# Reshaping a nanobody's interface with Rpc9

The nanobody studied here covers a surface of helices and loops on Rpc9, a subunit of DNA-directed RNA polymerase III from Dictyosteliaceae, where hydrophobic side chains lie beside acidic ones. All structures and outcomes are computational predictions, and none has been confirmed by experiment.

Target: MKIIKKDKEEIITNFEVLQLLKHKRRIEEQVLLNEFVNNVIRYLETTPASKQTIESVKECKKSVTKLADTSGCKILTGEMLQILNIAPSSEVEVHLVIEDCEDRIDAKEVLKEIKNSLGEEAVIRDEDNL

Starting nanobody: EVQLVESGGGLVQPGGSLRLSCAASGRTSNITIMGWYRQAPGKGRELVAGINRKGKVLGYADSVKGRFTISRDNAKNTLYLQMNSLRPEDTAVYYCAFHDRSLLLPGYGGFNYWGQGTLVTVSS

Co-folded model of the target and the binder:
């Protein structure tokens, strides 16, 4: 899910959206809005965002960016967004989130950094998917 | 825009073989990566194998490496999974999935198009 701020276009992760919605002040009379927010939260709880933390997201960005720098590659903002939102659990899935991955960066090493930062149990599980 | 139909599933004894097919129809010009997933009862979908449009295998799940082979036929727009030395734990619904580079919103695992699945049962 993507939220764009009015004064500057920023792309935020599903984790950041989930954080914002969980801390959103509720007005009891806004029943339809509250129900919609609850539905979005319920959906996001089925995604990798539900198993992330401020610290794990920060570490993932840092370690993948560092790997990219040492590989002579720049990870695009949209690619980093998809890395965090999808949390690839296989080399094949890394190829889906990094365009032309074969020519840019070693997918095995990217997967290693994702697992080290987000945790192996933060990758998609029996219940988070489908 | 793209429709995927799996076939080739069935009941097979341990140690046996099956070949799954995934026929693609529609506009496939932007498809870049294709894969097979499986979903055992009560479990999430697990990526089994992936291949790119040039025919390069991108990877296999550790549990199937050496037993399964992914391949494709560009002329027929068909993706295959050859499954040998089957085990009871390979029992699952198998799905093919295609990634379209022109689509902005990915689905599960990053794939945009999915078949309805074909059941493989490995049992005495």
């Amino acid at each position: 899910m993507k939220i764009i701020k009015k004064d500057k276009e920023e792309i935020i992760t599903n984790f950041e959206v989930l954080q914002l919605l969980k801390h959103k002040r509720r007005i009891e009379e806004q029943v339809l809005l509250n129900e919609f927010v609850n539905n979005v939260i319920r959906y996001l709880e089925t995604t990798p965002a539900s198993k992330q933390t401020i610290e794990s997201v920060k570490e993932c960005k840092k370690s993948v960016t560092k790997l990219a720098d040492t590989s002579g590659c720049k990870i695009l903002t949209g690619e980093m967004l998809q890395i965090l939102n999808i949390a690839p659990s296989s080399e094949v899935e890394v190829h889906l989130v990094i365009e032309d991955c074969e020519d840019r960066i070693d997918a095995k090493e990217v997967l290693k950094e994702i697992k080290n930062s987000l945790g192996e149990e933060a990758v998609i599980r029996d219940e988070d998917n489908l | 825009e793209v429709q995927l139909v799996e076939s080739g599933g069935g009941l097979v004894q341990p140690g046996g073989s099956l070949r799954l097919s995934c026929a693609a129809s529609g506009r496939t010009s932007n498809i870049t990566i294709m894969g097979w997933y499986r979903q055992a009862p009560g479990k999430g979908r697990e990526l089994v194998a992936g291949i790119n449009r040039k025919g390069k295998v991108l990877g296999y799940a550790d549990s199937v490496k050496g037993r399964f082979t992914i391949s494709r036929d560009n002329a027929k727009n068909t993706l295959y999974l050859q499954m040998n030395s089957l085990r009871p734990e390979d029992t699952a619904v198998y799905y093919c999935a295609f990634h379209d580079r022109s689509l902005l919103l990915p689905g599960y695992g990053g794939f945009n198009y999915w078949g309805q699945g074909t059941l493989v049962t490995v049992s005495s």

Numbering runs sequentially along each chain and follows no antibody scheme. At the start, binder Ile33, Leu58, His99 and Phe111 gather around target His95 and Leu96, while binder Asn52 and Lys56 engage target Glu102. Each variant mutates the reference, meaning the best binder so far.

## 1. Leu58Ile and Tyr108Trp

Introduced into this binder, Leu58Ile and Tyr108Trp are a predicted setback for binding. In CDR2, Ile58 keeps target His95 and adds Val92. In CDR3, Trp108 leaves target Ile124 and spreads along the loop from Arg125 to Leu130. These added contacts do not explain the decline.

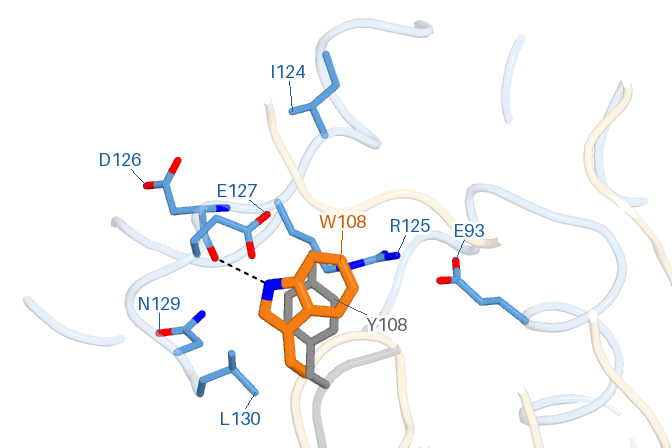
Tyr108Trp, with the old side chain gray, the new one orange, and target residues including Ile124, Arg125 and Leu130 blue. Throughout, dashed lines are the polar contacts of just the one model drawn; the text follows the consensus of the predictions, so the two can differ.

## 2. Tyr108Leu and Gly109Asp

The computed outcome of Tyr108Leu with Gly109Asp is a less stable complex. Leu108 trades target Ile124 and Leu130 for Thr47. Asp109 only grazes target Leu96, and its charge may be unwelcome where the glycine lay near target Glu93. The starting design remains the reference.

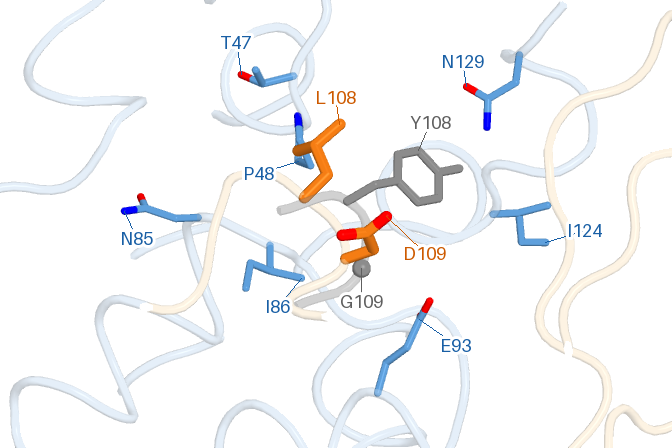
Tyr108Leu and Gly109Asp with target Thr47, Glu93 and Ile124.

## 3. Gly50Tyr and Gly107Leu

Here Gly50Tyr and Gly107Leu raise predicted binding. In CDR2, Gly50 only brushed target Val92, whereas Tyr50 rests against both Val92 and His95. In CDR3, Leu107 reaches target Tyr43 and Thr47 from a previously idle position. Both side chains plausibly cover surface that glycine left bare.

The binder also shifts: its Lys54 gains a salt bridge to target Asp103, and its Tyr37 loses a hydrogen bond to target Glu93. Both mutations carry forward.

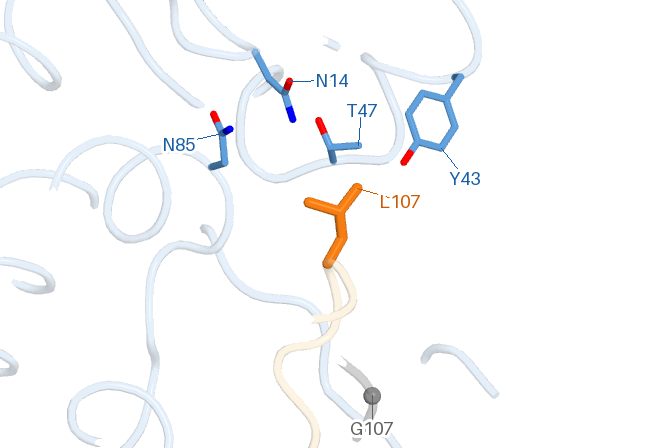
Gly107Leu with target Tyr43 and Thr47, the old binder overlaid on the new pose.

## 4. His99Lys and Leu105Val

Taken together, His99Lys and Leu105Val appear to favor binding in the model. Lys99 lies against target Leu96, as histidine did. Val105 keeps leucine's contacts with target Ile86, Leu96 and Val97, and adds packing and a hydrogen bond from its own backbone to target Gln82. The shorter side chain may let CDR3 settle closer, though either mutation could be responsible. This variant becomes the reference.

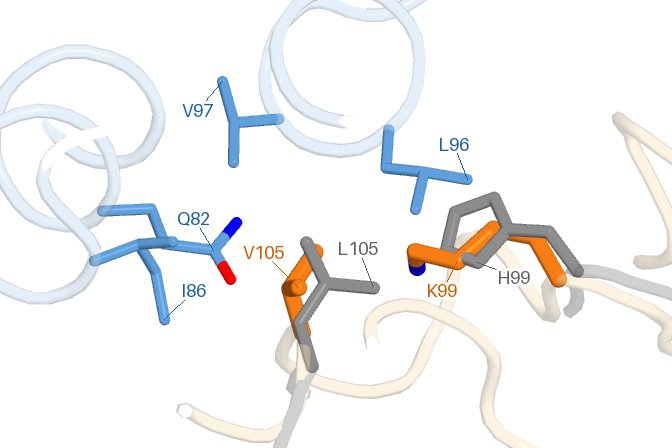
Leu105Val and His99Lys with target Gln82, Ile86, Leu96 and Val97.

## 5. Leu104Pro, Leu107Ile and Gly110Leu

If Leu104Pro, Leu107Ile and Gly110Leu are tested together, they are expected to come out ahead of the reference. Pro104 gives up most of leucine's contact with target Gln82. Ile107 keeps target Thr47 and Ile86, and its backbone now hydrogen-bonds to target Arg125. Leu110 meets target Glu93 and Arg125, where glycine merely skimmed Leu96.

Binder Tyr108 also gains packing and a hydrogen bond at target Thr46. Broader contact and a stiffer CDR3 may both contribute, and all three mutations are kept.

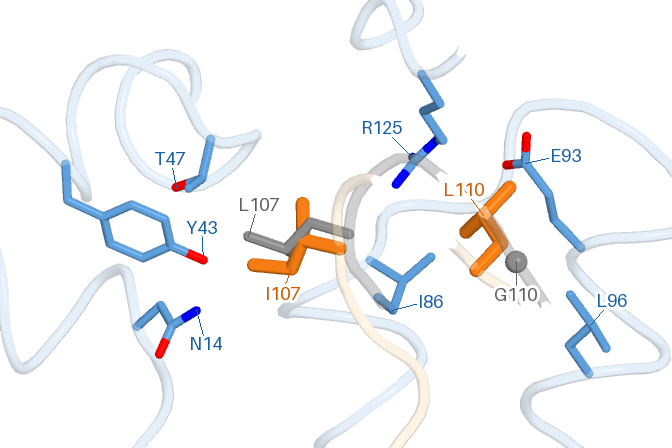
Leu107Ile and Gly110Leu with target Thr47, Ile86, Glu93 and Arg125.

## 6. Leu58Phe and Phe111Met

Modeling suggests that, with Leu58Phe and Phe111Met, the binder loses much of its affinity. Phe58 keeps target His95 but swaps Glu102 for Leu96. Met111 finds no lasting partner, whereas phenylalanine covered target Val92 and Leu96. The pose shifts, and binder Ile33 and Tyr50 both lose target His95, suggesting that the central packing is disturbed.

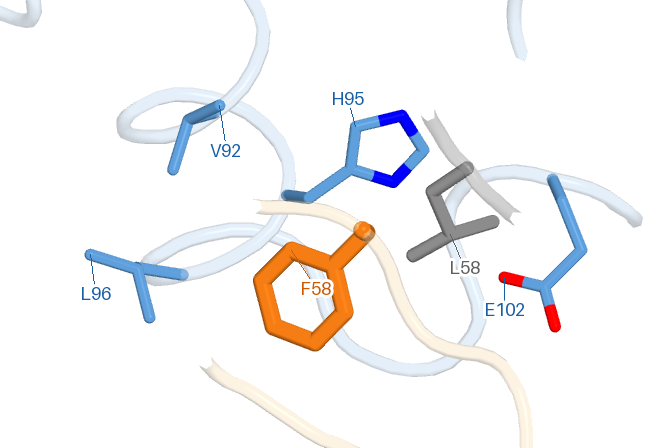
Leu58Phe with target His95, Leu96 and Glu102.

## 7. Arg53Ser and Leu110Phe

Introduced into the reference, Arg53Ser and Leu110Phe are a setback for predicted binding. Ser53 forfeits a CDR2 salt bridge to target Asp100. Phe110 keeps target Glu93 but exchanges Arg125 for Ile86, and binder Tyr108 loses its packing against target Thr46. Either the missing charge or the bulkier ring could be the cause.

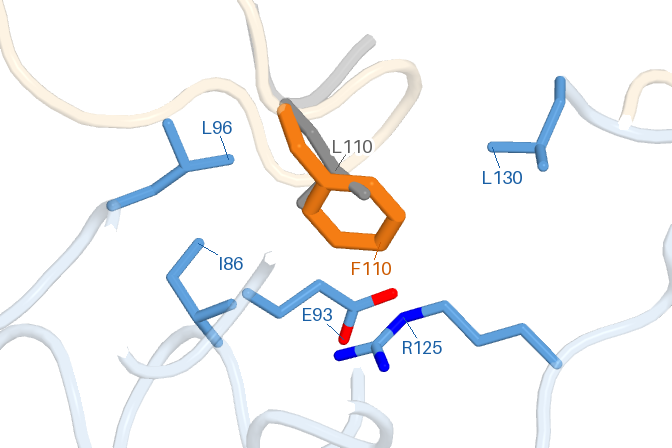
Leu110Phe with target Ile86, Glu93 and Arg125.

## 8. Ile33Gln, Pro104Asn and Ile107Phe

The predicted outcome of Ile33Gln, Pro104Asn and Ile107Phe is a severely destabilized complex. No reliable pose emerges, so the new contacts are unknown. In the reference, Ile33 of CDR1 leans on target His95, Pro104 grazes target Gln82, and Ile107 fits against target Thr47 and Ile86. Added polarity, flexibility or bulk could each upset this arrangement.

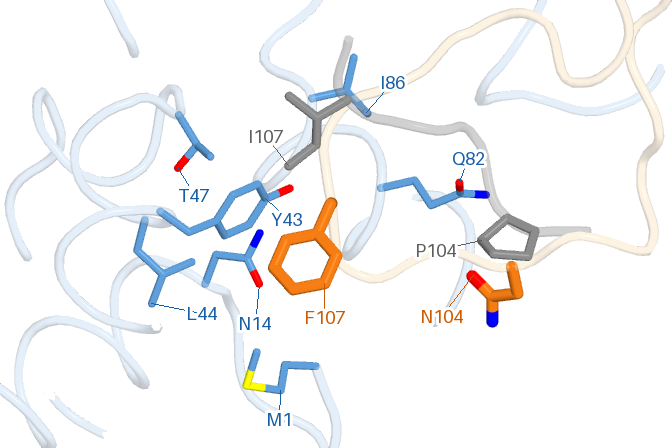
Ile107Phe and Pro104Asn, overlaid on the earlier pose, with target Thr47, Gln82 and Ile86.

## 9. Tyr50Ile and Val105His

Here Tyr50Ile and Val105His sharply lower computed binding. The model cannot place the binder with confidence. Isoleucine lacks the hydroxyl and ring that let Tyr50 bond to the backbone of target Val92 and cover His95. Histidine may also be too large and polar for Val105's seat among target Ile86, Leu96 and Val97.

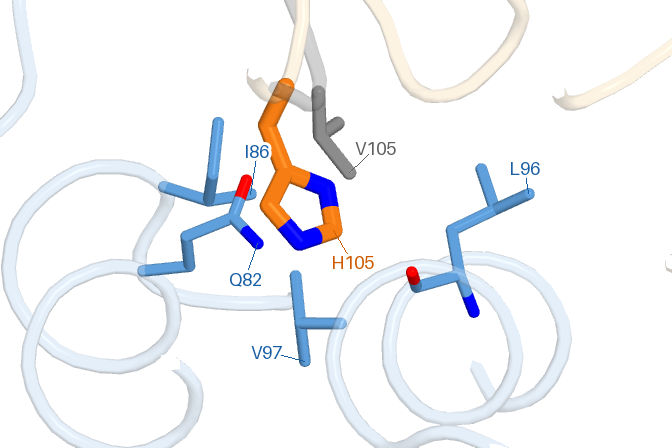
Val105His, overlaid on the earlier pose, with target Gln82, Ile86, Leu96 and Val97.

## 10. Tyr50Asn, Pro106Ser and Phe111Asp

Taken as a set, Tyr50Asn, Pro106Ser and Phe111Asp appear to strongly disfavor modeled binding. The pose is uncertain. Pro106 had only a glancing contact with target Ile86, so the likelier cost is replacing two aromatic rings over target Val92, His95 and Leu96 with small polar groups.

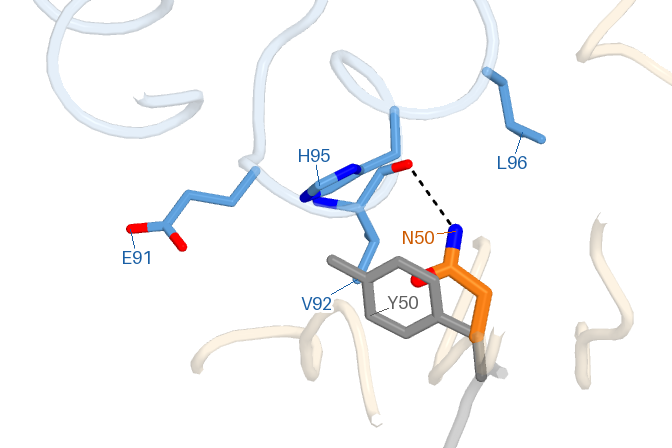
Tyr50Asn with target Val92, His95 and Leu96.

## 11. Pro104Gly, Val105Leu and Tyr108Asn

If tested, the variant with Pro104Gly, Val105Leu and Tyr108Asn is expected to fall far behind the reference. Gly104 loses proline's light touch on target Gln82. Leu105 loses target Leu96, Val97 and the hydrogen bond to Gln82. Asn108 abandons target Tyr43, Thr46, Val123 and Asn129 for a backbone hydrogen bond with Asp126. Binder Ile107 also loses its packing, suggesting that these CDR3 residues position one another.

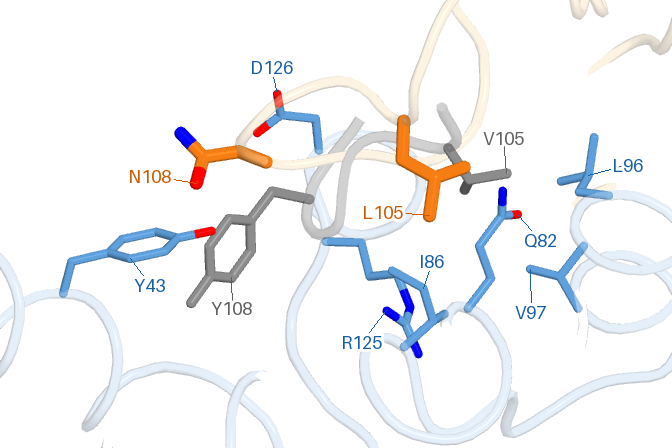
Tyr108Asn and Val105Leu with target Tyr43, Gln82, Ile86 and Asp126.

## 12. Ile33Leu and Phe111Asp

Modeling suggests that Ile33Leu and Phe111Asp cost the binder a great deal of affinity. No trustworthy pose is found. Leucine is a conservative replacement beside target His95, while aspartate puts a charge where Phe111 covered target Val92 and Leu96. Phe111Asp, shared with variant 10, is the stronger suspect, although neither variant isolates it.

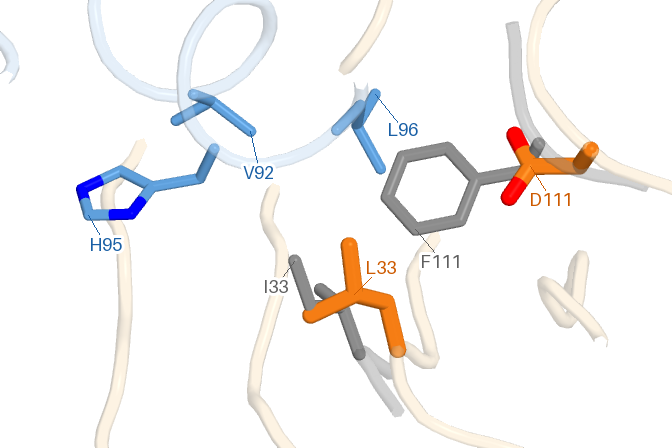
Ile33Leu and Phe111Asp with target Val92, His95 and Leu96.

## 13. Lys56Asn and Lys99Met

Introduced together, Lys56Asn and Lys99Met are a major predicted setback for binding. The binder's placement is unresolved, and the old contacts explain little: Lys56 brushed target Glu102, and Lys99 lay against target Leu96. Removing two positive charges may weaken attraction to this acidic surface.

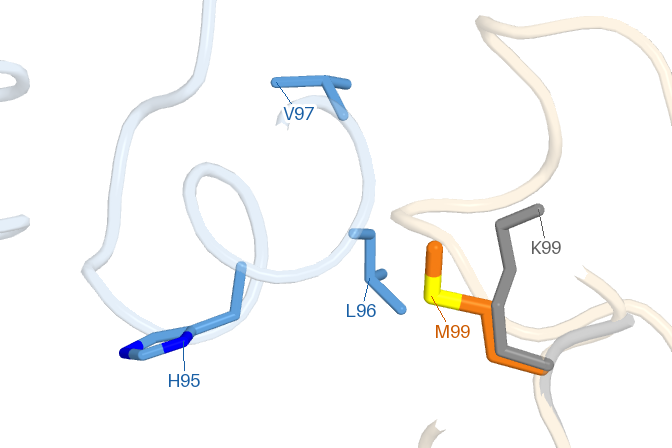
Lys99Met, overlaid on the earlier pose, with target His95, Leu96 and Val97.

## 14. Tyr108Leu and Leu110Ile

The computed outcome of Tyr108Leu with Leu110Ile is a much less stable complex. Leu108 loses tyrosine's packing and its hydrogen bonds to target Thr46, only skimming Asn129 and Leu130. Ile110 keeps target Glu93 but trades Arg125 for Leu96 and Leu130. The loss of the ring and hydroxyl offers a plausible explanation.

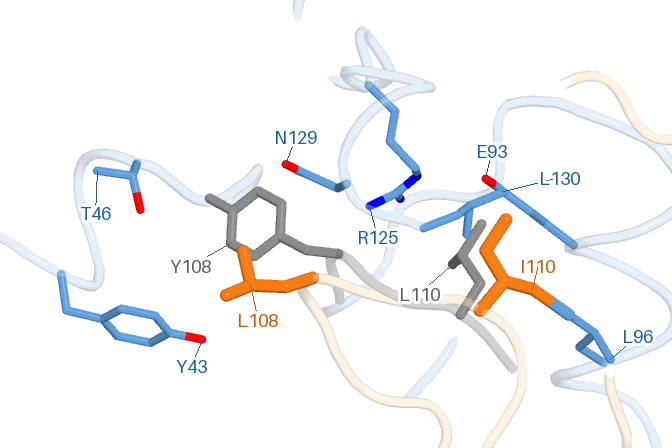
Tyr108Leu and Leu110Ile with target Tyr43, Thr46, Glu93 and Arg125.

## 15. Tyr50Gly and Ile107Gly

Here Tyr50Gly and Ile107Gly greatly lower predicted binding. Gly50 scarcely reaches target Val92 and loses His95, while Gly107 releases target Thr47, Ile86 and Arg125. Binder Val105 also loses target Gln82. Restoring both glycines mirrors variant 3, supporting the value of side chains at this pair of positions.

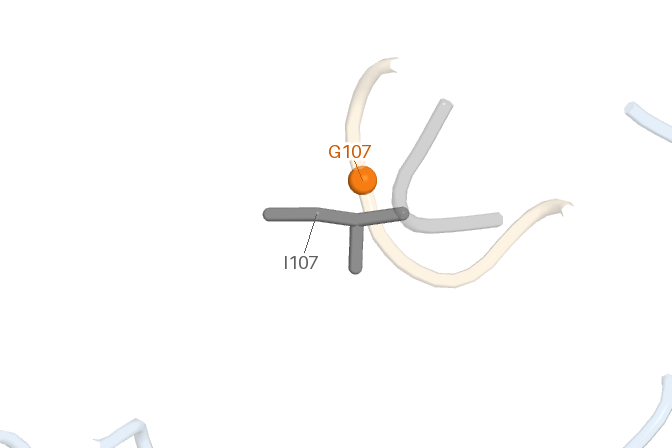
Ile107Gly, with the old binder overlaid on the new pose and no target residue near enough to draw.

## What this target wants from a binder

The best design is variant 5, predicted to bind far better than the start. It carries Gly50Tyr, His99Lys, Leu104Pro, Leu105Val, Gly107Ile and Gly110Leu.

Final nanobody: EVQLVESGGGLVQPGGSLRLSCAASGRTSNITIMGWYRQAPGKGRELVAYINRKGKVLGYADSVKGRFTISRDNAKNTLYLQMNSLRPEDTAVYYCAFKDRSLPVPIYGLFNYWGQGTLVTVSS

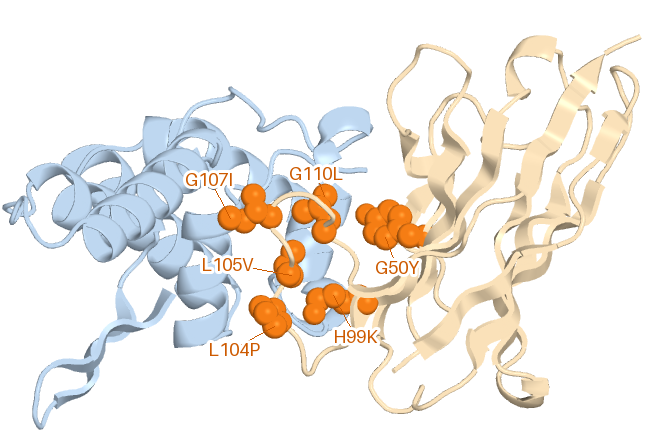
The final complex, with the target pale blue, the binder pale orange and the changed side chains as orange spheres.

The predictions favor aromatic rings at binder positions 50 and 111, covering target Val92, His95 and Leu96. In CDR3 they favor aliphatic side chains of particular shapes: Val105 against target Ile86 and Val97, Ile107 against target Thr47, and Leu110 against target Glu93 and Arg125. Binder Tyr108 supplies both packing and hydrogen bonds at target Thr46. Around this core, binder Arg53, Lys54 and Arg101 pair with target Asp100, Asp103 and Glu99, respectively.

The predictions argue against replacing those aromatic residues, enlarging the aliphatic ones, putting polar groups on the hydrophobic patch, or removing positive charges. Because every variant combines mutations, each preference at a single position remains an inference.